Design review of an antibody Fv against a YdhG-like protein

The target is a YdhG-like domain-containing protein from Bacteroidota.

Target sequence: MASEIAELDNYYLKHPEPIQGCLLALKSIILAADKEISHERIYQIPFFCYKGKKLCFLWVNRKKLLLGFVEDKSLFPKIPGVRSKDQFSTMIIDPNADLPLEIILKNLQDGIAKYDRL

Starting heavy and light variable domains: VH: EVKLEESGGGLVQPGGSMKLSCAASGFDDLNFRMDWVRQSPEKGLEWVAEIKTESKGYATNYAESVKGRFTISRDDSRSVVYLQMNNLKPEDTGIYYCTGLNFIYWGQGTTLTVSS VL: DIVLTQSPASLAVSLGQRATISCRASESLSSGGYSQLNWFQQKAGQPPKFLIYAASVLRSGVPARFSGSGSGTDFSLIIHPVEEDDTAVYFCQQEDKFPYTFGGGTKLEIK

Predicted complex (target, then binder):
């Protein structure tokens, strides 16, 4: 029986290149962004949690590589004019292109800051 | 189009004081750690100080060589980071860079010369 | 403090060839299975320019001829093929353990 760590590693390794290499690069970016980020298997996909709270996830869905930043509208002030049903801030990652490093890091820092303010 | 721009360097005598400023533009916010790094021919690149975000209480850390003499601060409403430098020594001479977002963003630097 | 030792101190490489720059850390940088080691390029009269995050992830806009590898204590920056515009000093830098430290630099010249 594989451990949760082994199942999590297997999620990355089961994908063909160039998706596999891209997933591993994204894992490195996210884990290096803050030492309080943990790597967890939630809903059978890689999640990254900050001090126990879900921060972001990696998901290959229908051959698309998604980096999702978890939004919980109850954690943030409601902004007039924004639809109440917007649930996720997701990025479709092109595994054949340069990763948008600055955008990814900034989104991580924004999520961390929001959790720190709670 | 993002930009960091340092100012306030110059010539100062040993024991003097100087305040550097770093103006940040093109950012939606400065919700990331800011650092000062200096460069000299003798010591190369040397990290000087950091200041964390508002959400981390604006916590600061300093290199041992400047602790007690230098103070980093930030004013997020004006998008400016400061470095107050007191009791300056010749070994503080160098180019001072403002950096942000895990050392990804760098200004052009401002030169401090501490000499008699 | 973590000492980053770069080698060689300088090298000259023919246009179109491979340049390899090494950075060795005095302590392991991969305590969590990933490396917090960055690479920078500095051209004369300019600030350092960020190239590589976390040993191997290129900053957006950095040409694909740059690559980084390594883990633990041993890291490499590879430039292949080398172009004239690559004349610069290259630095490694770690964010794994406080205080943050930089390597001494490696000067690359195109001969």
């Amino acid at each position: 029986m594989a451990s949760e760590i082994a199942e999590l590693d297997n999620y990355y390794l089961k994908h063909p290149e160039p998706i596999q290499g891209c997933l591993l690069a994204l894992k490195s970016i996210i884990l290096a962004a803050d030492k309080e980020i943990s790597h967890e298997r939630i809903y059978q996909i890689p999640f990254f949690c900050y001090k126990g709270k879900k921060l972001c996830f990696l998901w290959v869905n229908r051959k698309k590589l998604l980096l999702g930043f978890v939004e919980d509208k109850s954690l943030f002030p409601k902004i007039p004019g924004v639809r109440s049903k917007d649930q996720f801030s997701t990025m479709i990652i092109d595994p054949n292109a340069d990763l948008p490093l600055e955008i990814i890091l900034k989104n991580l820092q924004d999520g961390i800051a929001k959790y720190d303010r709670l | 189009e993002v930009k960091l721009e340092e100012s306030g360097g110059g010539l100062v005598q040993p024991g003097g004081s100087m305040k550097l400023s770093c103006a940040a533009s093109g950012f939606d916010d400065l919700n990331f750690r800011m650092d000062w790094v200096r460069q000299s021919p003798e010591k190369g690149l040397e990290w000087v100080a950091e200041i964390k975000t508002e959400s981390k209480g604006y916590a600061t850390n300093y290199a041992e060589s400047v602790k007690g003499r230098f103070t980093i601060s930030r004013d997020d409403s004006r998008s400016v980071v400061y470095l107050q430098m007191n009791n300056l020594k010749p070994e503080d001479t160098g180019i001072y860079y403002c950096t942000g977002l895990n050392f990804i963003y760098w200004g052009q630097g401002t030169t401090l010369t501490v000499s008699s | 403090d973590i000492v980053l030792t770069q080698s060689p101190a300088s090298l000259a490489v023919s246009l179109g060839q491979r340049a390899t720059i090494s950075c060795r850390a005095s302590e392991s940088l991969s305590s969590g299975g990933y490396s917090q080691l960055n690479w920078f390029q500095q051209k004369a009269g300019q600030p350092p320019k960020f190239l590589i995050y976390a040993a191997s992830v290129l900053r957006s806009g950095v040409p694909a001829r740059f690559s980084g590898s390594g883990s633990g204590t041993d890291f490499s920056l590879i430039i292949h093929p080398v172009e004239e515009d690559d004349t610069a000093v290259y630095f490694c830098q770690q964010e794994d353990k406080f205080p943050y430290t930089f390597g001494g630099g490696t000067k690359l010249e195109i001969k």

The site is mostly helical, spanning Ala25 to Lys35 and Asp98 to Arg117, with Tyr50 and Lys51 alongside. Binder residues carry H: or L: for the heavy or light chain, and target residues have no prefix. Numbering is sequential along each chain. All structures and binding effects here are computed, not measured. Each trial modifies the reference, the best design so far, which is initially the starting Fv.

Trial 1. The mutations are L:Tyr34→Arg/L:Tyr53→Asn/L:Ser60→Thr. L:Tyr34 lies against Leu31 and Ala32, while L:Tyr53 covers Ile29, Ala32, Leu101 and Leu105, and both hydrogen-bond to target backbone. L:Ser60 grazes Asp98, Leu99 and Glu102. Should the binder carry all three, its predicted affinity falls sharply. No reliable pose emerges. Polar replacements plausibly suit this nonpolar patch poorly, but no single mutation can be blamed.

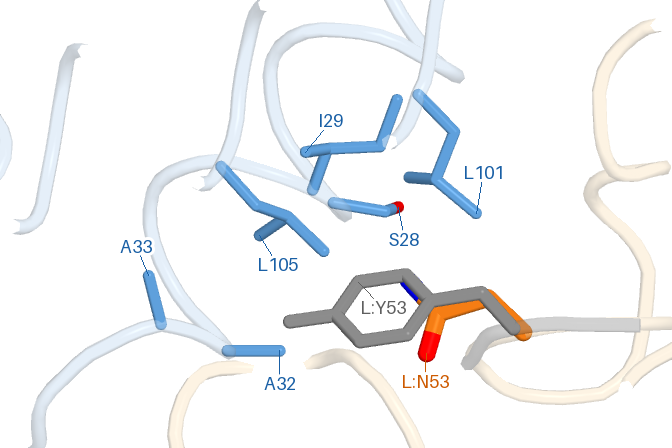
L:Tyr53→Asn, overlaid on the reference pose near Ile29, Ala32, Leu101 and Leu105, with the old side chain gray, the new one orange and target residues blue. Each close-up shows one of several predicted models, with close polar atoms joined by dashes; some don't hold up in repeat predictions, and the text doesn't count them.

Trial 2. H:Lys56→His/H:Leu101→Tyr alters two heavy-chain loops. The lysine forms salt bridges with Asp34 and Asp116 and a hydrogen bond with Tyr50, and the leucine rests against Glu102 and Leu105. The computed call is much weaker binding than the reference, with the docking left uncertain. A shorter, mostly neutral histidine is unlikely to bridge both aspartates, and tyrosine may be too bulky. Either could account for the loss.

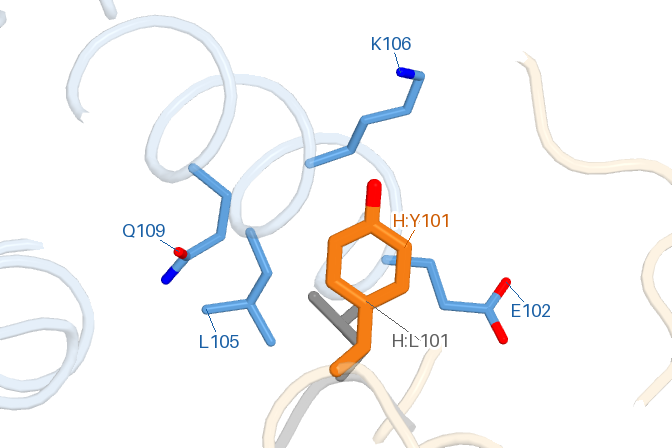
H:Leu101→Tyr beside Glu102, Leu105, Lys106 and Gln109.

Trial 3. In H:Ser55→Arg/L:Tyr53→Ser, the original serine touches Ala113 and the tyrosine spans the patch around Ile29 and Leu101. Assuming the binder acquires both, the complex is predicted to be far less stable. The variant cannot be placed with confidence. Serine probably leaves the nonpolar patch uncovered, and arginine would bring positive charge close to Arg117, though the two effects cannot be separated.

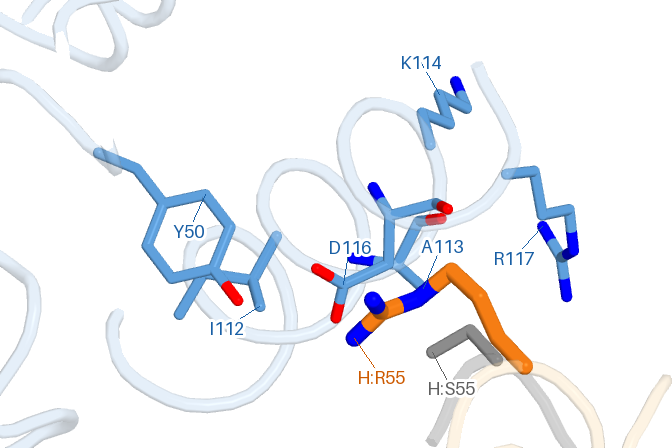
H:Ser55→Arg, overlaid on the reference pose near Ala113, Asp116 and Arg117.

Trial 4. L:Gln36→Tyr/L:Asp96→Lys replaces a glutamine that contacts Ala32 and an aspartate that makes a backbone hydrogen bond with Lys35. Against the reference, modelled binding is much weaker, and there is no dependable pose to inspect. The new lysine could repel Lys35, and the tyrosine could crowd Ala32.

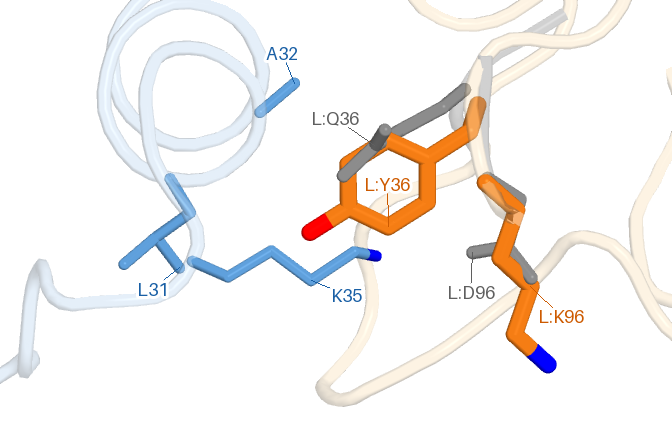
L:Gln36→Tyr/L:Asp96→Lys, overlaid on the reference pose near Leu31, Ala32 and Lys35.

Trial 5. H:Leu101→Trp changes only the CDR-H3 leucine that lies against Glu102 and Leu105. For this variant, we'd expect binding to be far weaker than the reference's. Tryptophan contacts Glu102 and Lys106 but misses Leu105. H:Asn31 and H:Ser55 gain hydrogen bonds, while H:Phe32 loses Lys106, H:Ile104 loses Glu102 and L:Tyr53 loses Leu105. The large ring seems to disturb the packing around it, at a cost the new bonds do not repay.

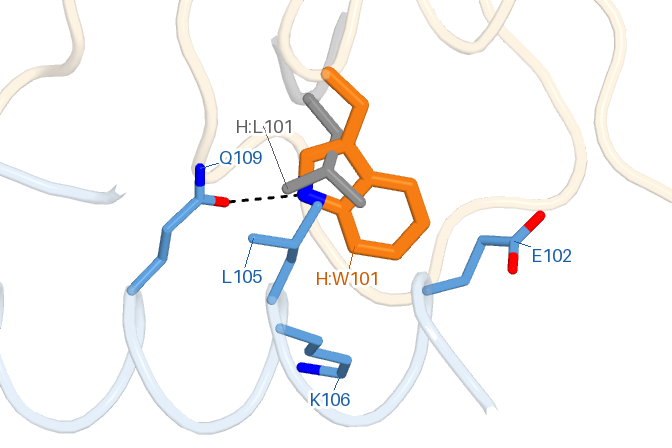
H:Leu101→Trp beside Glu102, Leu105, Lys106 and Gln109.

Trial 6. H:Phe32→Ile/H:Tyr105→Gly/L:Tyr34→Ser replaces three aromatics, which contact Lys106, Glu102 and the Leu31/Ala32 pair, respectively. The variant is predicted to lose affinity. Isoleucine still reaches Lys106, but glycine makes no lasting contact. Serine shifts to Ser28, touching it and hydrogen-bonding to its backbone. The combined loss of buried surface is a likely cause.

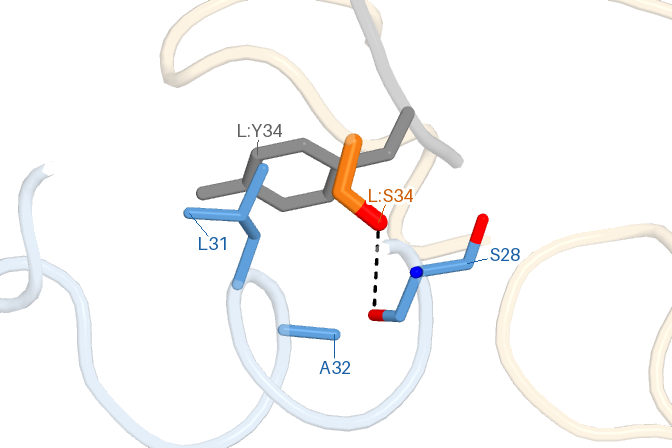
L:Tyr34→Ser near Ser28, Leu31 and Ala32.

Trial 7. L:Gln36→Asp shortens the CDR-L1 side chain that sits against Ala32 and makes it acidic. Should the binder carry it, its predicted affinity rises, and this variant becomes the reference. The aspartate only brushes Ala32, so its direct contacts do not explain the gain. A shorter side chain may ease the fit, and negative charge may help near Lys35.

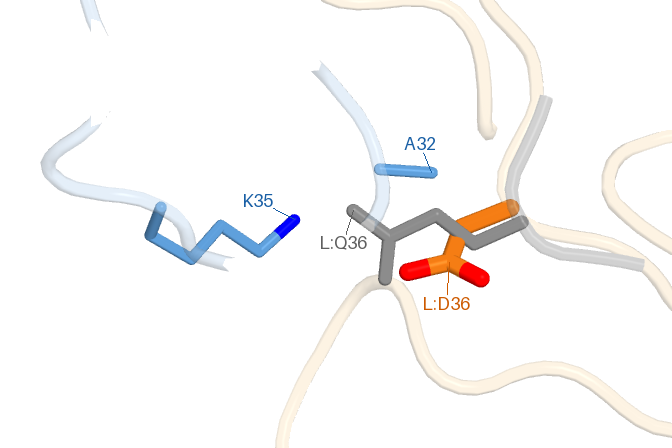
L:Gln36→Asp near Ala32 and Lys35.

Trial 8. The mutations are L:Val57→Met/L:Ser60→Thr/L:Asp96→Ala. The valine nestles against Ala25 and Ile29, the serine skims Asp98 and Leu99, and the aspartate now holds Lys35 by a salt bridge as well as a backbone hydrogen bond. The computed call is substantially weakened binding, without a trustworthy pose. Alanine cannot keep the salt bridge and methionine may overfill the valine's space, but neither is tested alone.

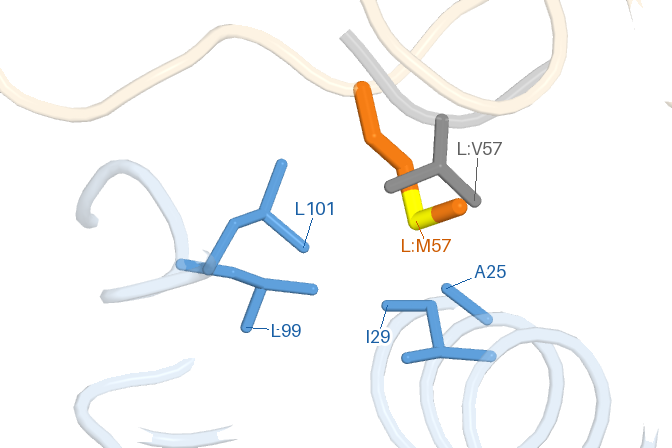
L:Val57→Met beside Ala25, Ile29, Leu99 and Leu101.

Trial 9. H:Tyr105→Leu/L:Asp96→Tyr replaces the tyrosine against Glu102 and the aspartate paired with Lys35. Assuming the binder acquires both, the modelled complex is far less stable, and its arrangement is unresolved. Every variant that removes L:Asp96 has fared this way. That suggests its charge matters, although other mutations accompany it each time.

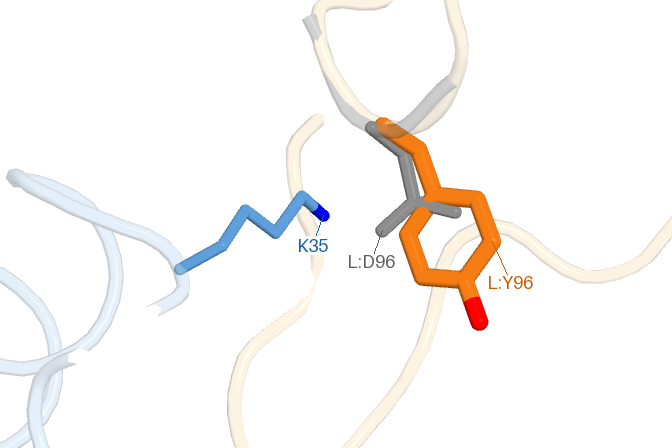
L:Asp96→Tyr, overlaid on the reference pose near Lys35.

Trial 10. H:Asn102→Leu/L:Tyr34→Val replaces an asparagine that hardly reaches Gln109 and a tyrosine that covers Ser28, Leu31 and Ala32 and bonds to the Leu31 backbone. Compared with the reference, predicted binding is stronger, and both mutations are carried forward. The new leucine meets Leu105. Valine keeps all three packing partners without the hydrogen bond, and L:Tyr53 gains a bond to the Ala33 backbone. Better nonpolar complementarity is a plausible reason, with the credit belonging to the pair.

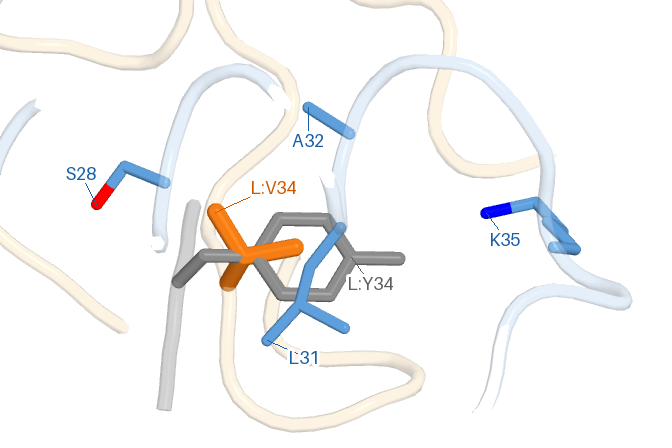
L:Tyr34→Val near Ser28, Leu31, Ala32 and Lys35.

Trial 11. The mutations are H:Asp29→Asn/L:Leu29→Val/L:Tyr53→Leu. The aspartate forms a salt bridge with Lys106 but sits close to the like-charged Asp110, and L:Leu29 has no persistent target contact. The tyrosine covers Ile29, Ala32, Leu101 and Leu105 and bonds to the Ile29 and Ala33 backbone. For this variant, we'd expect stronger binding, and it becomes the reference. Asparagine hydrogen-bonds to both Lys106 and Asp110, L:Val29 stays clear of the target, and L:Leu53 retains Ile29, Ala32 and Leu101. H:Asn31 also gains Ala113, and H:Ser55 gains Asp116. Relieving repulsion while preserving nonpolar cover could explain the improvement, though no mutation is isolated.

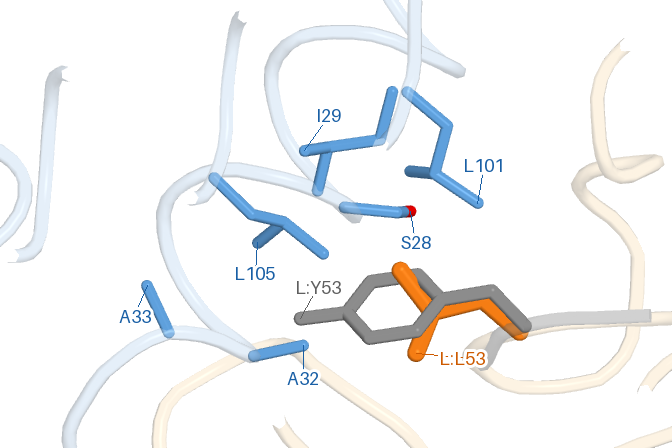
L:Tyr53→Leu among Ile29, Ala32, Ala33, Leu101 and Leu105.

Trial 12. In H:Leu101→Thr/L:Leu53→Tyr/L:Ser60→Thr, the heavy-chain leucine starts against Glu102, Leu105 and Lys106, and the light-chain leucine against Ile29, Ala32 and Leu101. The serine lightly touches Asp98, Leu99 and Glu102. The variant is predicted to lose much of its affinity. Tyrosine recovers its earlier contacts and L:Thr60 bonds to the Leu99 backbone, but H:Thr101 scarcely reaches Leu105. Despite a few gains elsewhere, H:Asn29 loses both hydrogen bonds and H:Asn31 loses Ala113. Underfilling the H:Leu101 site is a likely contributor, since the tyrosine was tolerated in earlier references.

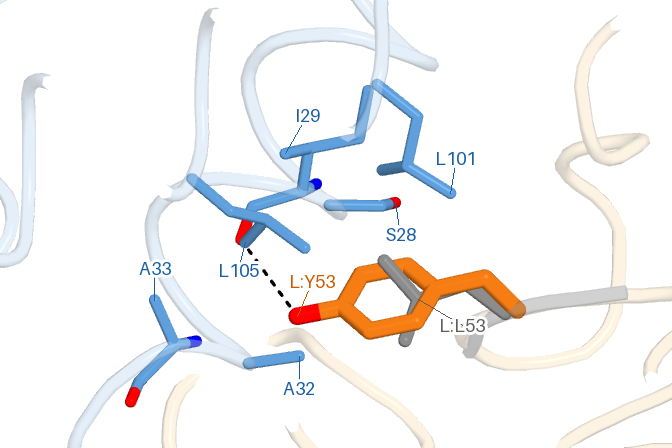
L:Leu53→Tyr among Ile29, Ala32, Ala33, Leu101 and Leu105.

Trial 13. H:Leu101→Lys puts a positive charge where leucine contacts Glu102, Leu105 and Lys106. Should the binder carry it, its predicted affinity drops steeply, and no convincing pose is found. Lysine might pair with Glu102, but it would also approach Lys106 and the nonpolar Leu105. Together with the tryptophan, tyrosine and threonine variants, this suggests that the site needs both leucine's size and its hydrophobicity.

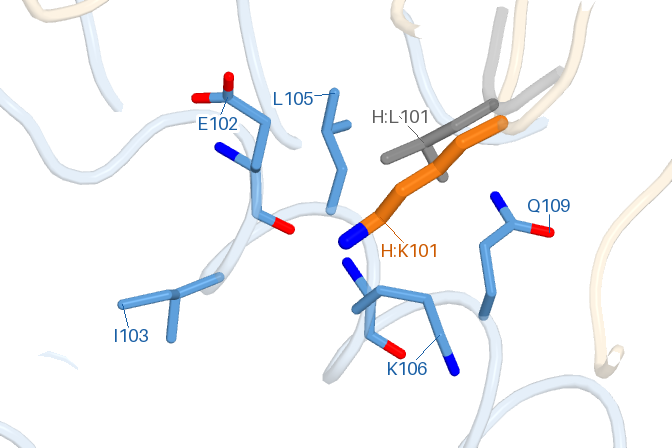
H:Leu101→Lys, overlaid on the reference pose near Glu102, Leu105 and Lys106.

Trial 14. H:Glu54→Trp/L:Ser31→Val replaces a glutamate that forms a salt bridge with Arg117 and a serine that hydrogen-bonds to Lys35. The computed call is weaker binding than the reference. Tryptophan lies against Arg117, and valine keeps no consistent contact. H:Leu101 also loses Glu102, and L:Val34 loses Ser28. Nonpolar groups appear to be poor substitutes for this pair of polar partners to the target's basic residues.

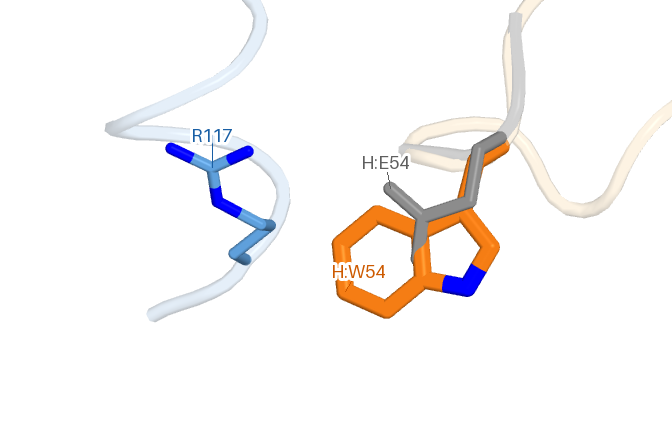
H:Glu54→Trp beside Arg117.

Trial 15. H:Ser55→Phe enlarges a CDR-H2 residue that touches Ala113, Asp116 and Arg117 and hydrogen-bonds to Asp116. Assuming the binder acquires it, the complex is predicted to be about as stable as before, so the reference stands. The ring keeps all three neighbors without the hydrogen bond, and H:Lys56 and H:Ile104 add packing. However, H:Glu54 loses its bridge to Arg117, H:Lys56 its bond to Tyr50, and H:Leu101 its contact with Glu102. Gains and losses seem to cancel.

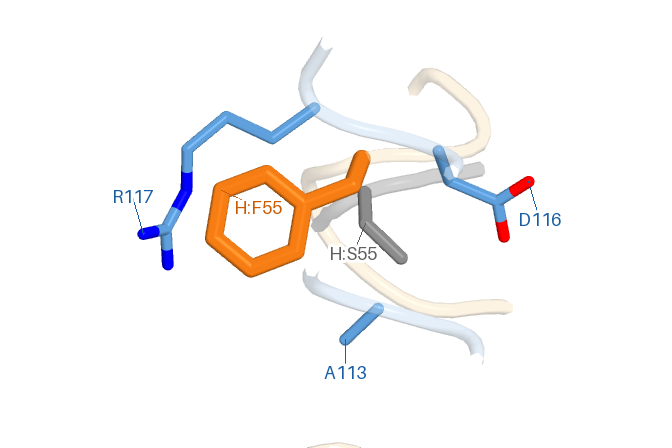
H:Ser55→Phe beside Ala113, Asp116 and Arg117.

Trial 16. L:Ser60→Asp adds charge to a CDR-L2 position at the fringe of Asp98, Leu99 and Glu102. Against the reference, modelled binding is roughly equivalent, and the mutation is not kept. The aspartate sits near the like-charged Glu102. H:Tyr105 gains a hydrogen bond to that glutamate, while H:Leu101 loses contact with it and H:Asn31 loses Ala113. The position may be peripheral enough for solvent to screen the repulsion.

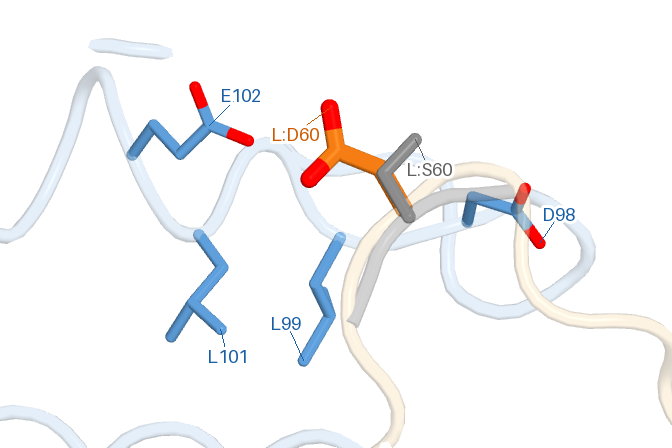
L:Ser60→Asp near Asp98, Leu99, Leu101 and Glu102.

Trial 17. L:Asp36→Gly removes a side chain that, in the current reference, forms a salt bridge with Lys35. For this variant, we'd expect binding on par with the reference, which is retained. Glycine has no stable target contact, so the bridge appears dispensable, perhaps because L:Asp96 also pairs with Lys35. The gain in trial 7 may therefore owe more to removing glutamine than to adding charge.

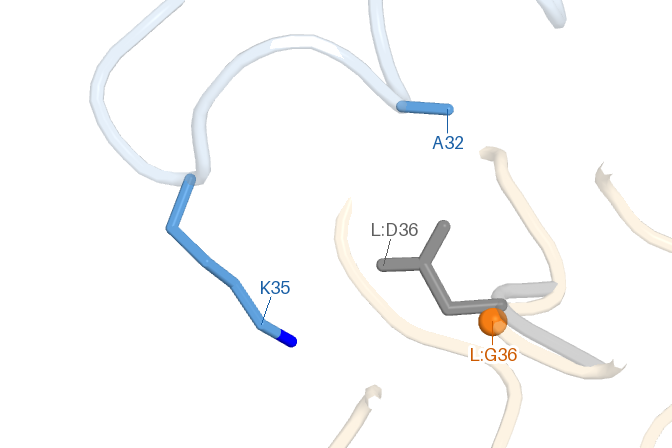
L:Asp36→Gly near Ala32 and Lys35.

The best design overall comes from trial 11 and carries H:Asp29→Asn/H:Asn102→Leu/L:Leu29→Val/L:Tyr34→Val/L:Gln36→Asp/L:Tyr53→Leu. It is predicted to bind far more strongly than the starting Fv, and its interface is modelled with confidence.

Final sequences: VH: EVKLEESGGGLVQPGGSMKLSCAASGFDNLNFRMDWVRQSPEKGLEWVAEIKTESKGYATNYAESVKGRFTISRDDSRSVVYLQMNNLKPEDTGIYYCTGLLFIYWGQGTTLTVSS VL: DIVLTQSPASLAVSLGQRATISCRASESVSSGGVSDLNWFQQKAGQPPKFLILAASVLRSGVPARFSGSGSGTDFSLIIHPVEEDDTAVYFCQQEDKFPYTFGGGTKLEIK

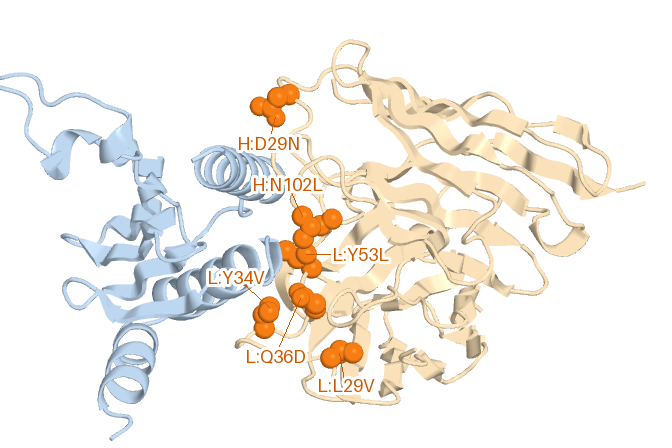
The whole final complex, with the target pale blue, the binder pale orange and side chains that differ from the start shown as orange spheres.

The predictions favor medium-sized aliphatic side chains over the target's nonpolar helical surface. The clearest case is H:Leu101 against Glu102, Leu105 and Lys106, where every replacement tried fares much worse, including tryptophan and lysine on their own. L:Leu53 covers Ile29, Ala32 and Leu101, L:Val34 meets Ser28 and Leu31, and L:Val57 meets Ala25 and Ile29. H:Phe32, H:Ile104 and H:Tyr105 add packing around Lys106 and Glu102. H:Leu102 arrives in a favorable pair, but its Leu105 contact is not evident in the final model.

Around this core, the predictions favor matched polar partners: H:Lys56 for Asp34 and Asp116, H:Glu54 for Arg117, L:Asp96 and L:Ser31 for Lys35, and a neutral H:Asn29 between Lys106 and Asp110. These preferences rest on combined mutations and are less certain. L:Arg59 also pairs with Glu102 but is never varied. There is latitude at L:36 for aspartate or glycine, at H:55 for serine or phenylalanine, and at L:60 for serine or aspartate, although threonine at L:60 appears only in much poorer combinations. The predictions argue against bulk or charge at H:101, polar replacements at L:34 and L:53, and stripping the partners from the target's charged rim.